Substitutions in a minibinder against a bacterial LAGLIDADG domain protein

The binder covered a patch of its target where a helix, strands and neighbouring loops come together, with aromatic and aliphatic side chains lying among polar and charged ones. The target was a bacterial homing endonuclease LAGLIDADG domain-containing protein, and the binder was a helical minibinder of 84 residues. All structures and outcomes described here came from computation, and none was measured in an experiment.

Target sequence: MNDSAFDALVSFLAQIPAVEDSFGKGADEAGLWWVKFRIDVQHPLAWQVVQELGHVVNCLSLDERLPTSFYPVSPPPYMNGGPREFLSWVIETKHKDFTPDDLKTWLEGRLPRPVNDELGWLVDDEN

Starting binder sequence: MEEFLERILEYIEENGEEKLSPEDRLEMKEEIRAVFRNLPNEPDFAVYAAKLVIHHFAEKIGAKLTGREIGEFASDLYKEFFEN

This is the structural model for those sequences.
Amino acid sequence: MNDSAFDALVSFLAQIPAVEDSFGKGADEAGLWWVKFRIDVQHPLAWQVVQELGHVVNCLSLDERLPTSFYPVSPPPYMNGGPREFLSWVIETKHKDFTPDDLKTWLEGRLPRPVNDELGWLVDDEN
Amino acid sequence: MEEFLERILEYIEENGEEKLSPEDRLEMKEEIRAVFRNLPNEPDFAVYAAKLVIHHFAEKIGAKLTGREIGEFASDLYKEFFEN
């Protein structure tokens, strides 16, 4: 998987409130890819952002199953030797046929539209 | 703190298909410890982040746990060790 395969996904993620525009990305030998980024957990919307990402990416409240997971880690991008002094957030795939573009499409259909409108994240989904 | 982390690891191993090697277990414990050390002091955020971490590691060792089960465990454990 080449580096440009992530361009649409990371550009989309960077528009989400509290998400910092600095992304690690890669894939293993089996083609299972990942992106790593920081969320400013002190941002007023960070809780809503983490909650919604977890709901969509992990399928925590849906019958549909995405082959992805979303979770925090403390080591920086240099994983096993990191300073363990901050959080990074990881989205990774469990299935090589699910691409970064596929994930962007799923997130775009499930998150507030447009994602860069902070008011959309405060809106009660009941109305 | 140490007991808190041991409870998490025991929960994961009890529900998993594998036992962790001592090396893998220690690394997993230190990864979880670091996450909790860096969480904000907001109970609902901390519990949800714990749910995500537990879910991730449980899947790595083949555990068959639902999000509801993990969420209930994480919430109860957090209250036991951090809220009284």

At the start, binder helix 2 lay against target P72 to S74 and R84 to L87. Binder helix 3 met the target helix bearing W47, V50 and Q51, and the strand from F70 to P72. Each mutant was built on and compared with the baseline, meaning the best design up to that point.

N38->F, in binder helix 2, left predicted affinity about the same, and the baseline stood. The asparagine had hydrogen-bonded to target S74 and to the backbone of R84 and F86. Phenylalanine lay against target R84 through L87 without those bonds, and binder R37 also lost its bond to the R84 backbone. The added nonpolar surface may have roughly repaid the missing polar contacts.

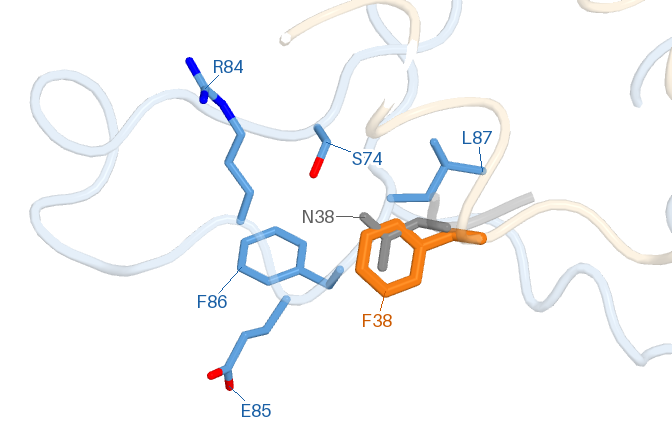
Binder N38->F, with the old side chain in gray, the new one in orange, and target S74, R84, E85, F86 and L87 in blue. Each close-up shows one of several predicted models, with close polar atoms joined by dashes; some don't hold up in repeat predictions, and the text doesn't count them.

V35->I, also in helix 2, made no clear difference to predicted affinity and was not kept. Both side chains rested on target P72, V73 and L87, while elsewhere binder D44 gained contact with target W47. The site apparently accepted a slightly longer beta-branched residue without rewarding it.

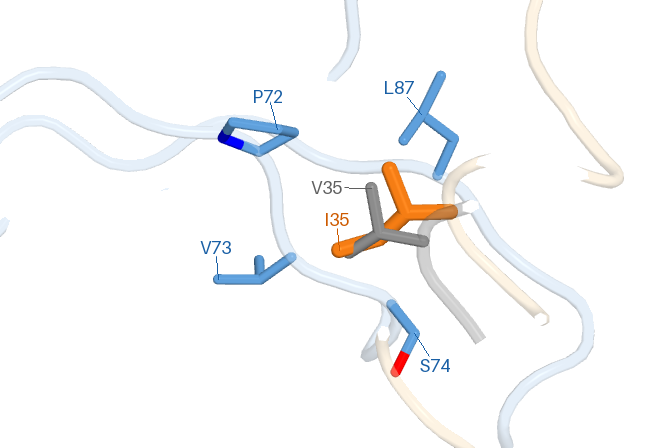
Binder V35->I beside target P72, V73, S74 and L87.

D44->L, in helix 3, brought a large predicted loss and was dropped. The aspartate had only grazed target W47, yet the leucine mutant could not be placed reliably on the target. So slight a contact does not explain the loss. One possibility is that the carboxylate stabilized the beginning of the binder's helix, as aspartate often does.

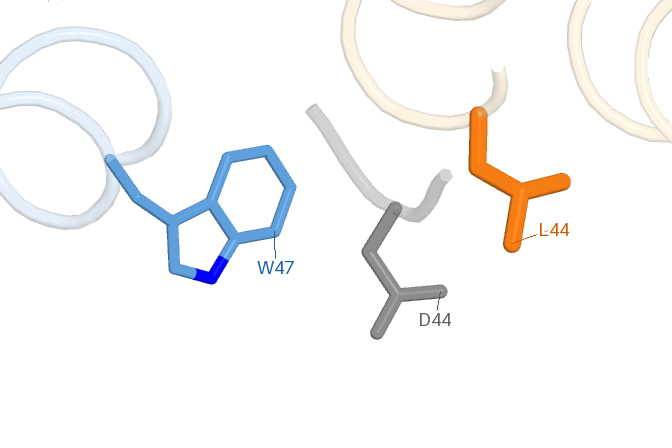
Binder D44->L near target W47, overlaid on the baseline pose.

With L39->Y, in the loop between helices 2 and 3, predicted affinity was far lower, so leucine stayed. It had made only marginal contact with target L87, and the tyrosine mutant had no dependable binding mode. A bulkier ring with a polar tip may have disturbed the turn that positions the two helices.

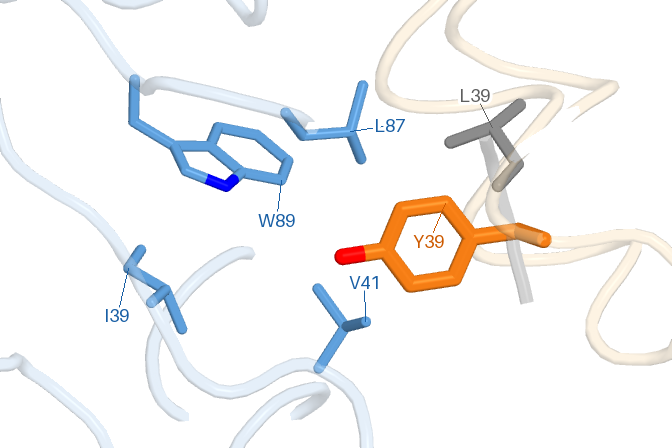
Binder L39->Y overlaid on the baseline pose, with target I39, V41, L87 and W89.

E27->D, in helix 2, was about neutral for predicted affinity and was not carried forward. Glutamate had formed a salt bridge with target R84, whereas aspartate, with the same charge but one methylene less, made no lasting contact. This suggested that the bridge contributed little.

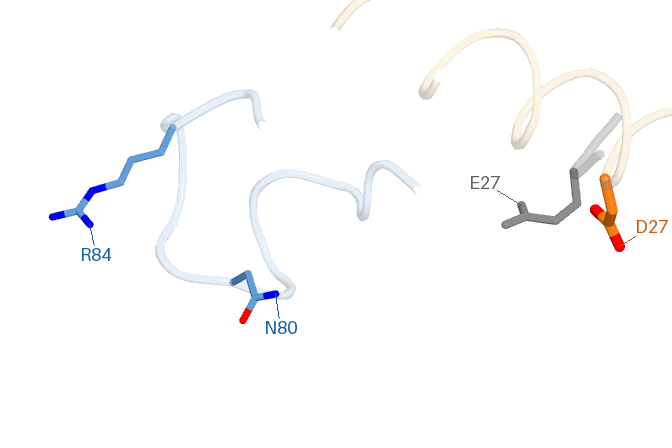
Binder E27->D with target N80 and R84.

D44->I, in helix 3, lowered predicted affinity sharply and was set aside. In place of the aspartate's faint contact with target W47, there was again no trustworthy pose. Two aliphatic residues had now fared alike, which pointed to a role for the aspartate's charge or hydrogen bonding, despite the nearby tryptophan.

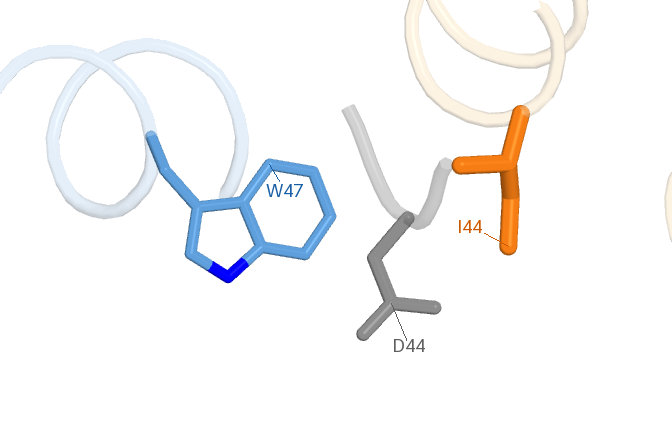
Binder D44->I near target W47, superimposed on the baseline pose.

E30->L, in helix 2, gave a predicted gain and became the baseline. The glutamate had shared a backbone hydrogen bond with target R84, while leucine had no persistent target contact. Binder R37 lost its bond to the R84 backbone, and binder D44 settled against target W47. These contacts do not readily account for the gain, though leucine's strong preference for helices might have steadied the binder.

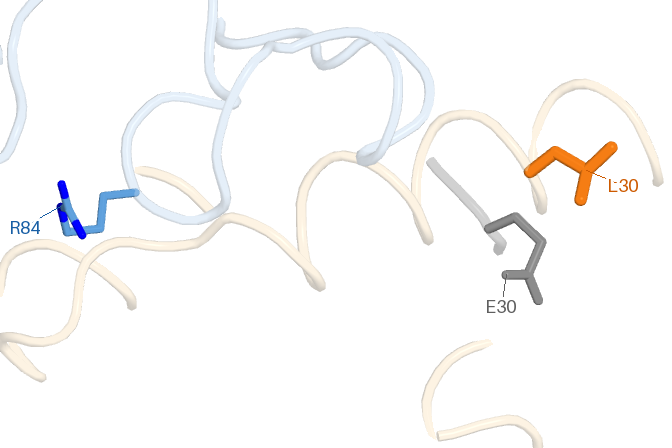
Binder E30->L next to target R84.

After A49->W, in helix 3, predicted affinity fell steeply, and alanine was retained. Its methyl group had lightly touched target P72 and W89, and with tryptophan the placement of the binder became uncertain. The position probably needed a small nonpolar residue to let the helix lie close to the target.

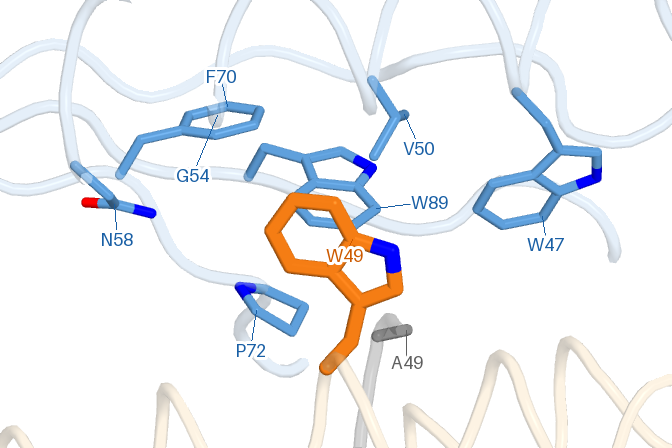
Binder A49->W among target W47, V50, G54, N58, F70, P72 and W89.

Y48->A, in helix 3, produced a predicted loss and was not adopted. The tyrosine had lain across W47, V50 and Q51 of the target helix. Alanine held none of these contacts, and the binder shifted on the target. The broad ring likely supplied packing that a methyl group was too short to provide.

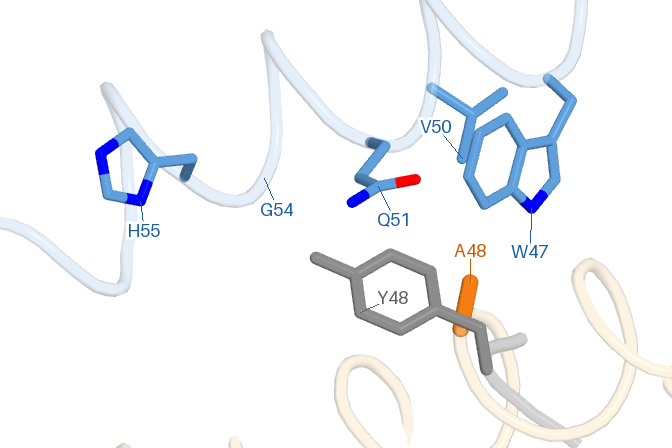
Binder Y48->A facing target W47, V50, Q51, G54 and H55.

For V53->A, further along helix 3, predicted affinity was higher, and the substitution joined E30->L in the baseline. Alanine touched target P72 just as valine had, while binder L52 lost its contact with that proline. A smaller, unbranched residue may have fitted more easily against the rigid ring, and alanine also suits a helix better than valine does.

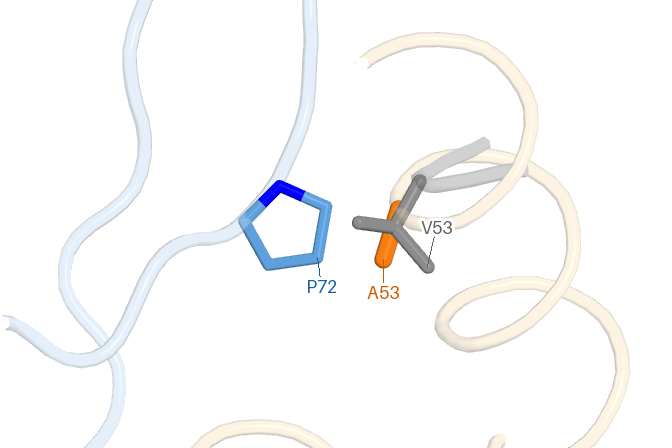
Binder V53->A against target P72.

H56->E, in helix 3, caused a large predicted loss, leaving the baseline unchanged. Histidine had leaned on target Y71, and the glutamate mutant yielded no reliable complex. Exchanging a flat ring for a flexible, negatively charged side chain plausibly removed a good partner for the tyrosine.

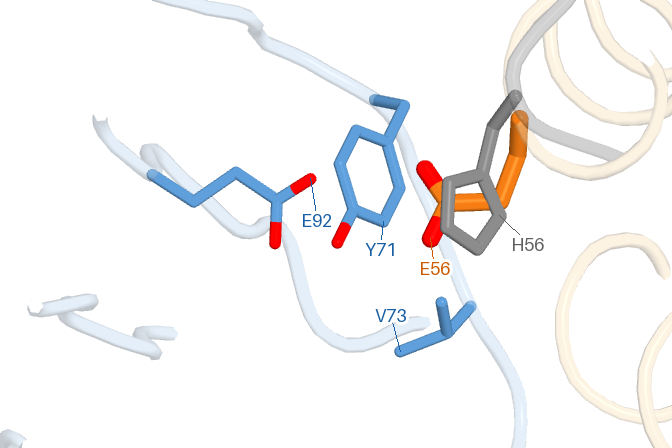
Binder H56->E overlaid on the baseline pose, with target Y71, V73 and E92.

With A34->R, in helix 2, predicted affinity was much lower, and the mutant was discarded. Alanine had sat against target S74 and R84, but the arginine mutant had no well-defined position on the target. Crowding could have been responsible, as could repulsion from the positive charge of target R84.

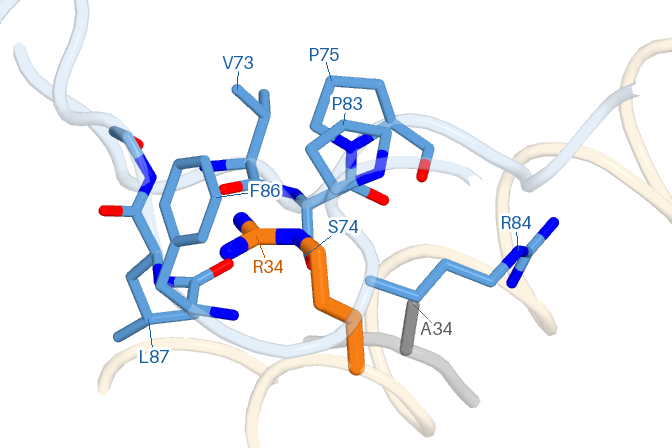
Binder A34->R superimposed on the baseline pose, with target residues including S74, P75, P83, R84 and L87.

A49->S, in helix 3, led to a large predicted loss and was not kept. Alanine's light contacts with target P72 and W89 gave way to a complex that could not be modelled with confidence. Serine adds only a hydroxyl, so bulk alone was unlikely to explain both this result and that for tryptophan. Together they suggested a close, nonpolar fit in which a buried polar group was also costly.

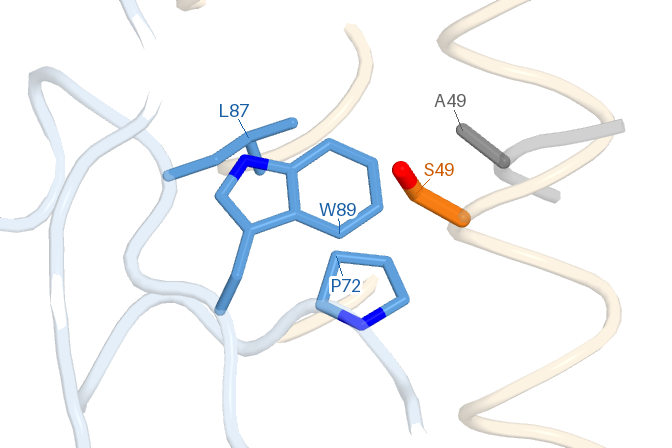
Binder A49->S overlaid on the baseline pose, near target P72, L87 and W89.

F45->V, early in helix 3, left predicted affinity far lower, and phenylalanine remained. The ring had reached target V41, A46, W47 and V50, whereas valine reached only W47. The short, branched side chain presumably left much of this hydrophobic patch uncovered.

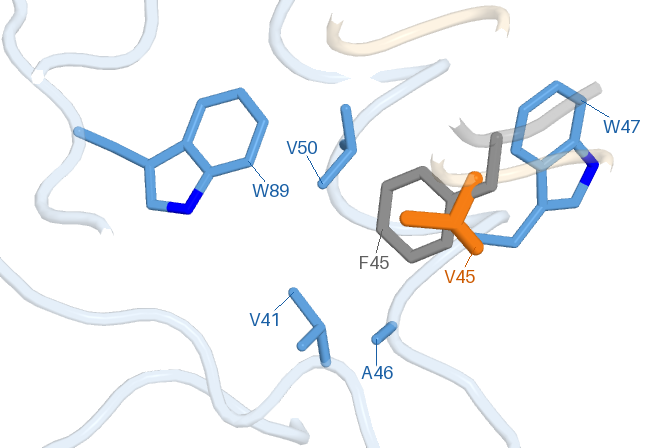
Binder F45->V with target V41, A46, W47, V50 and W89.

E31->V, in helix 2, raised predicted affinity and entered the baseline alongside E30->L and V53->A. Glutamate had only brushed target S74 and P76, while valine nestled against the strand at P72, V73 and S74. A compact nonpolar residue probably suited this largely nonpolar stretch better than a charged one.

The binder also shifted. Its N38 gained a backbone hydrogen bond with target Q42, its L39 met target V41, and its A49 came to rest on target W89. Meanwhile binder A34 left target S74 and R84, and binder V35 left target V73. The predicted gain may therefore have owed something to the new seating as well as to the valine's own contacts.

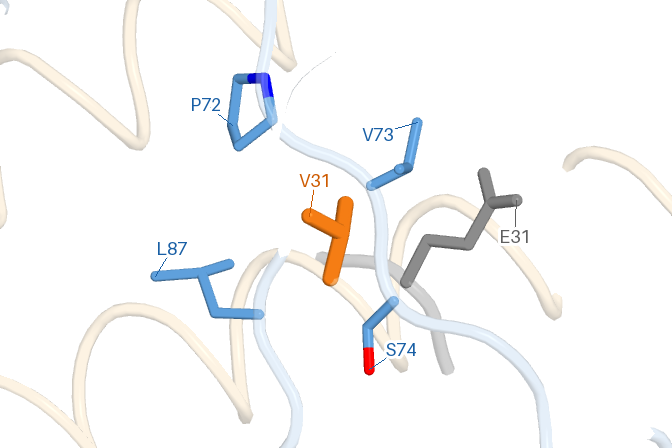
Binder E31->V with target P72, V73, S74 and L87, the previous binder overlaid on the new pose.

V35->M, in helix 2, resulted in a large predicted loss and was dropped. Methionine touched target P72 and L87, as valine had, but binder L52 lost contact with target Y71. That modest change does not fully explain the size of the loss. Since isoleucine had been tolerated on an earlier baseline, the site may have preferred a compact, beta-branched shape to a long, flexible one.

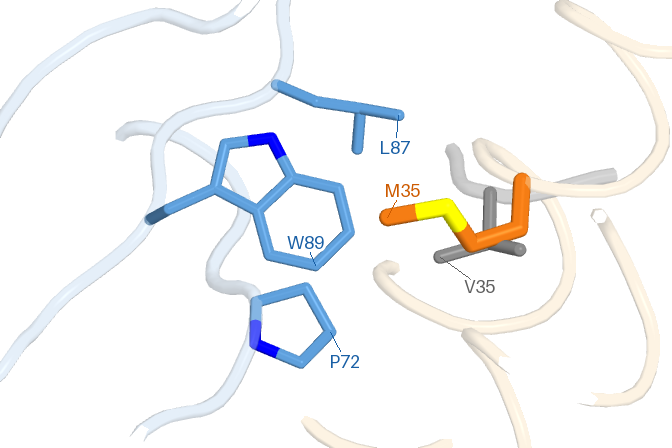
Binder V35->M beside target P72, L87 and W89.

For F45->L, in helix 3, predicted affinity was lower, and the baseline was kept. Leucine held on to target W47 and V50 but not V41 or A46, and the backbone hydrogen bond between binder N38 and target Q42 disappeared. The loss was milder than with valine, although the baselines differed. Both results fitted the idea that this position needed to span the whole hydrophobic patch.

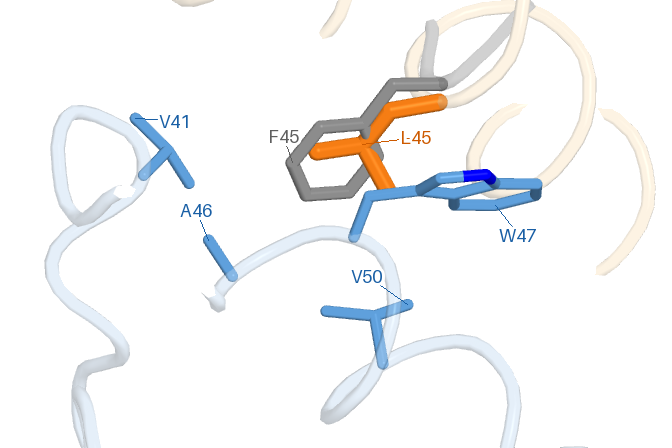
Binder F45->L with target V41, A46, W47 and V50.

The best design overall carried E30->L, E31->V and V53->A. Its predicted affinity was far higher than that of the starting binder, and its interface was modelled with confidence.

Final binder sequence: MEEFLERILEYIEENGEEKLSPEDRLEMKLVIRAVFRNLPNEPDFAVYAAKLAIHHFAEKIGAKLTGREIGEFASDLYKEFFEN

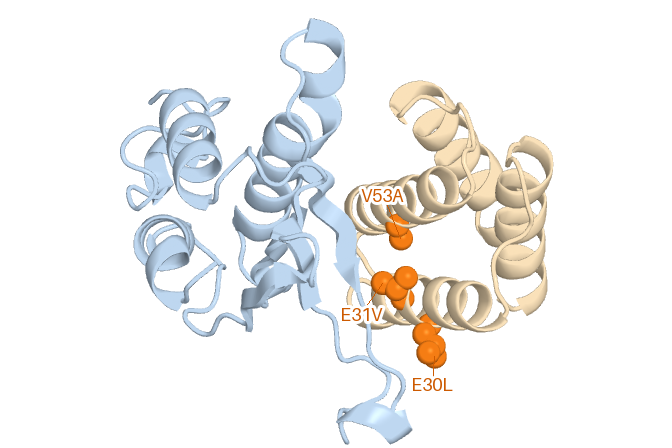
The whole final complex, with the target in pale blue, the binder in pale orange and the side chains that differ from the start as orange spheres.

Against this target, the predictions favored a mostly nonpolar face with closely matched side-chain sizes. On binder helix 3, that meant rings at three positions: F45 on target V41, A46, W47 and V50, Y48 along the target helix, and H56 on target Y71. Between them, alanine was preferred at binder position 49, facing target W89, and at 53, facing target P72. Binder L52 lay on target F70 and Y71, and binder E59 formed a salt bridge with target K94, but neither was varied.

On helix 2, the predictions favored compact, beta-branched residues at binder positions 31 and 35, around target P72, along with alanine at 34 and leucine at 30, which had no steady target contact. Polar contacts with target R84 appeared dispensable. The changes to avoid, by these predictions, were shrinking binder F45 or Y48, adding bulk or polarity at 49, and placing arginine at 34, methionine at 35 or glutamate at 56. Light contact did not make a position free to change: binder L39 was strongly preferred to tyrosine, and D44 to either leucine or isoleucine.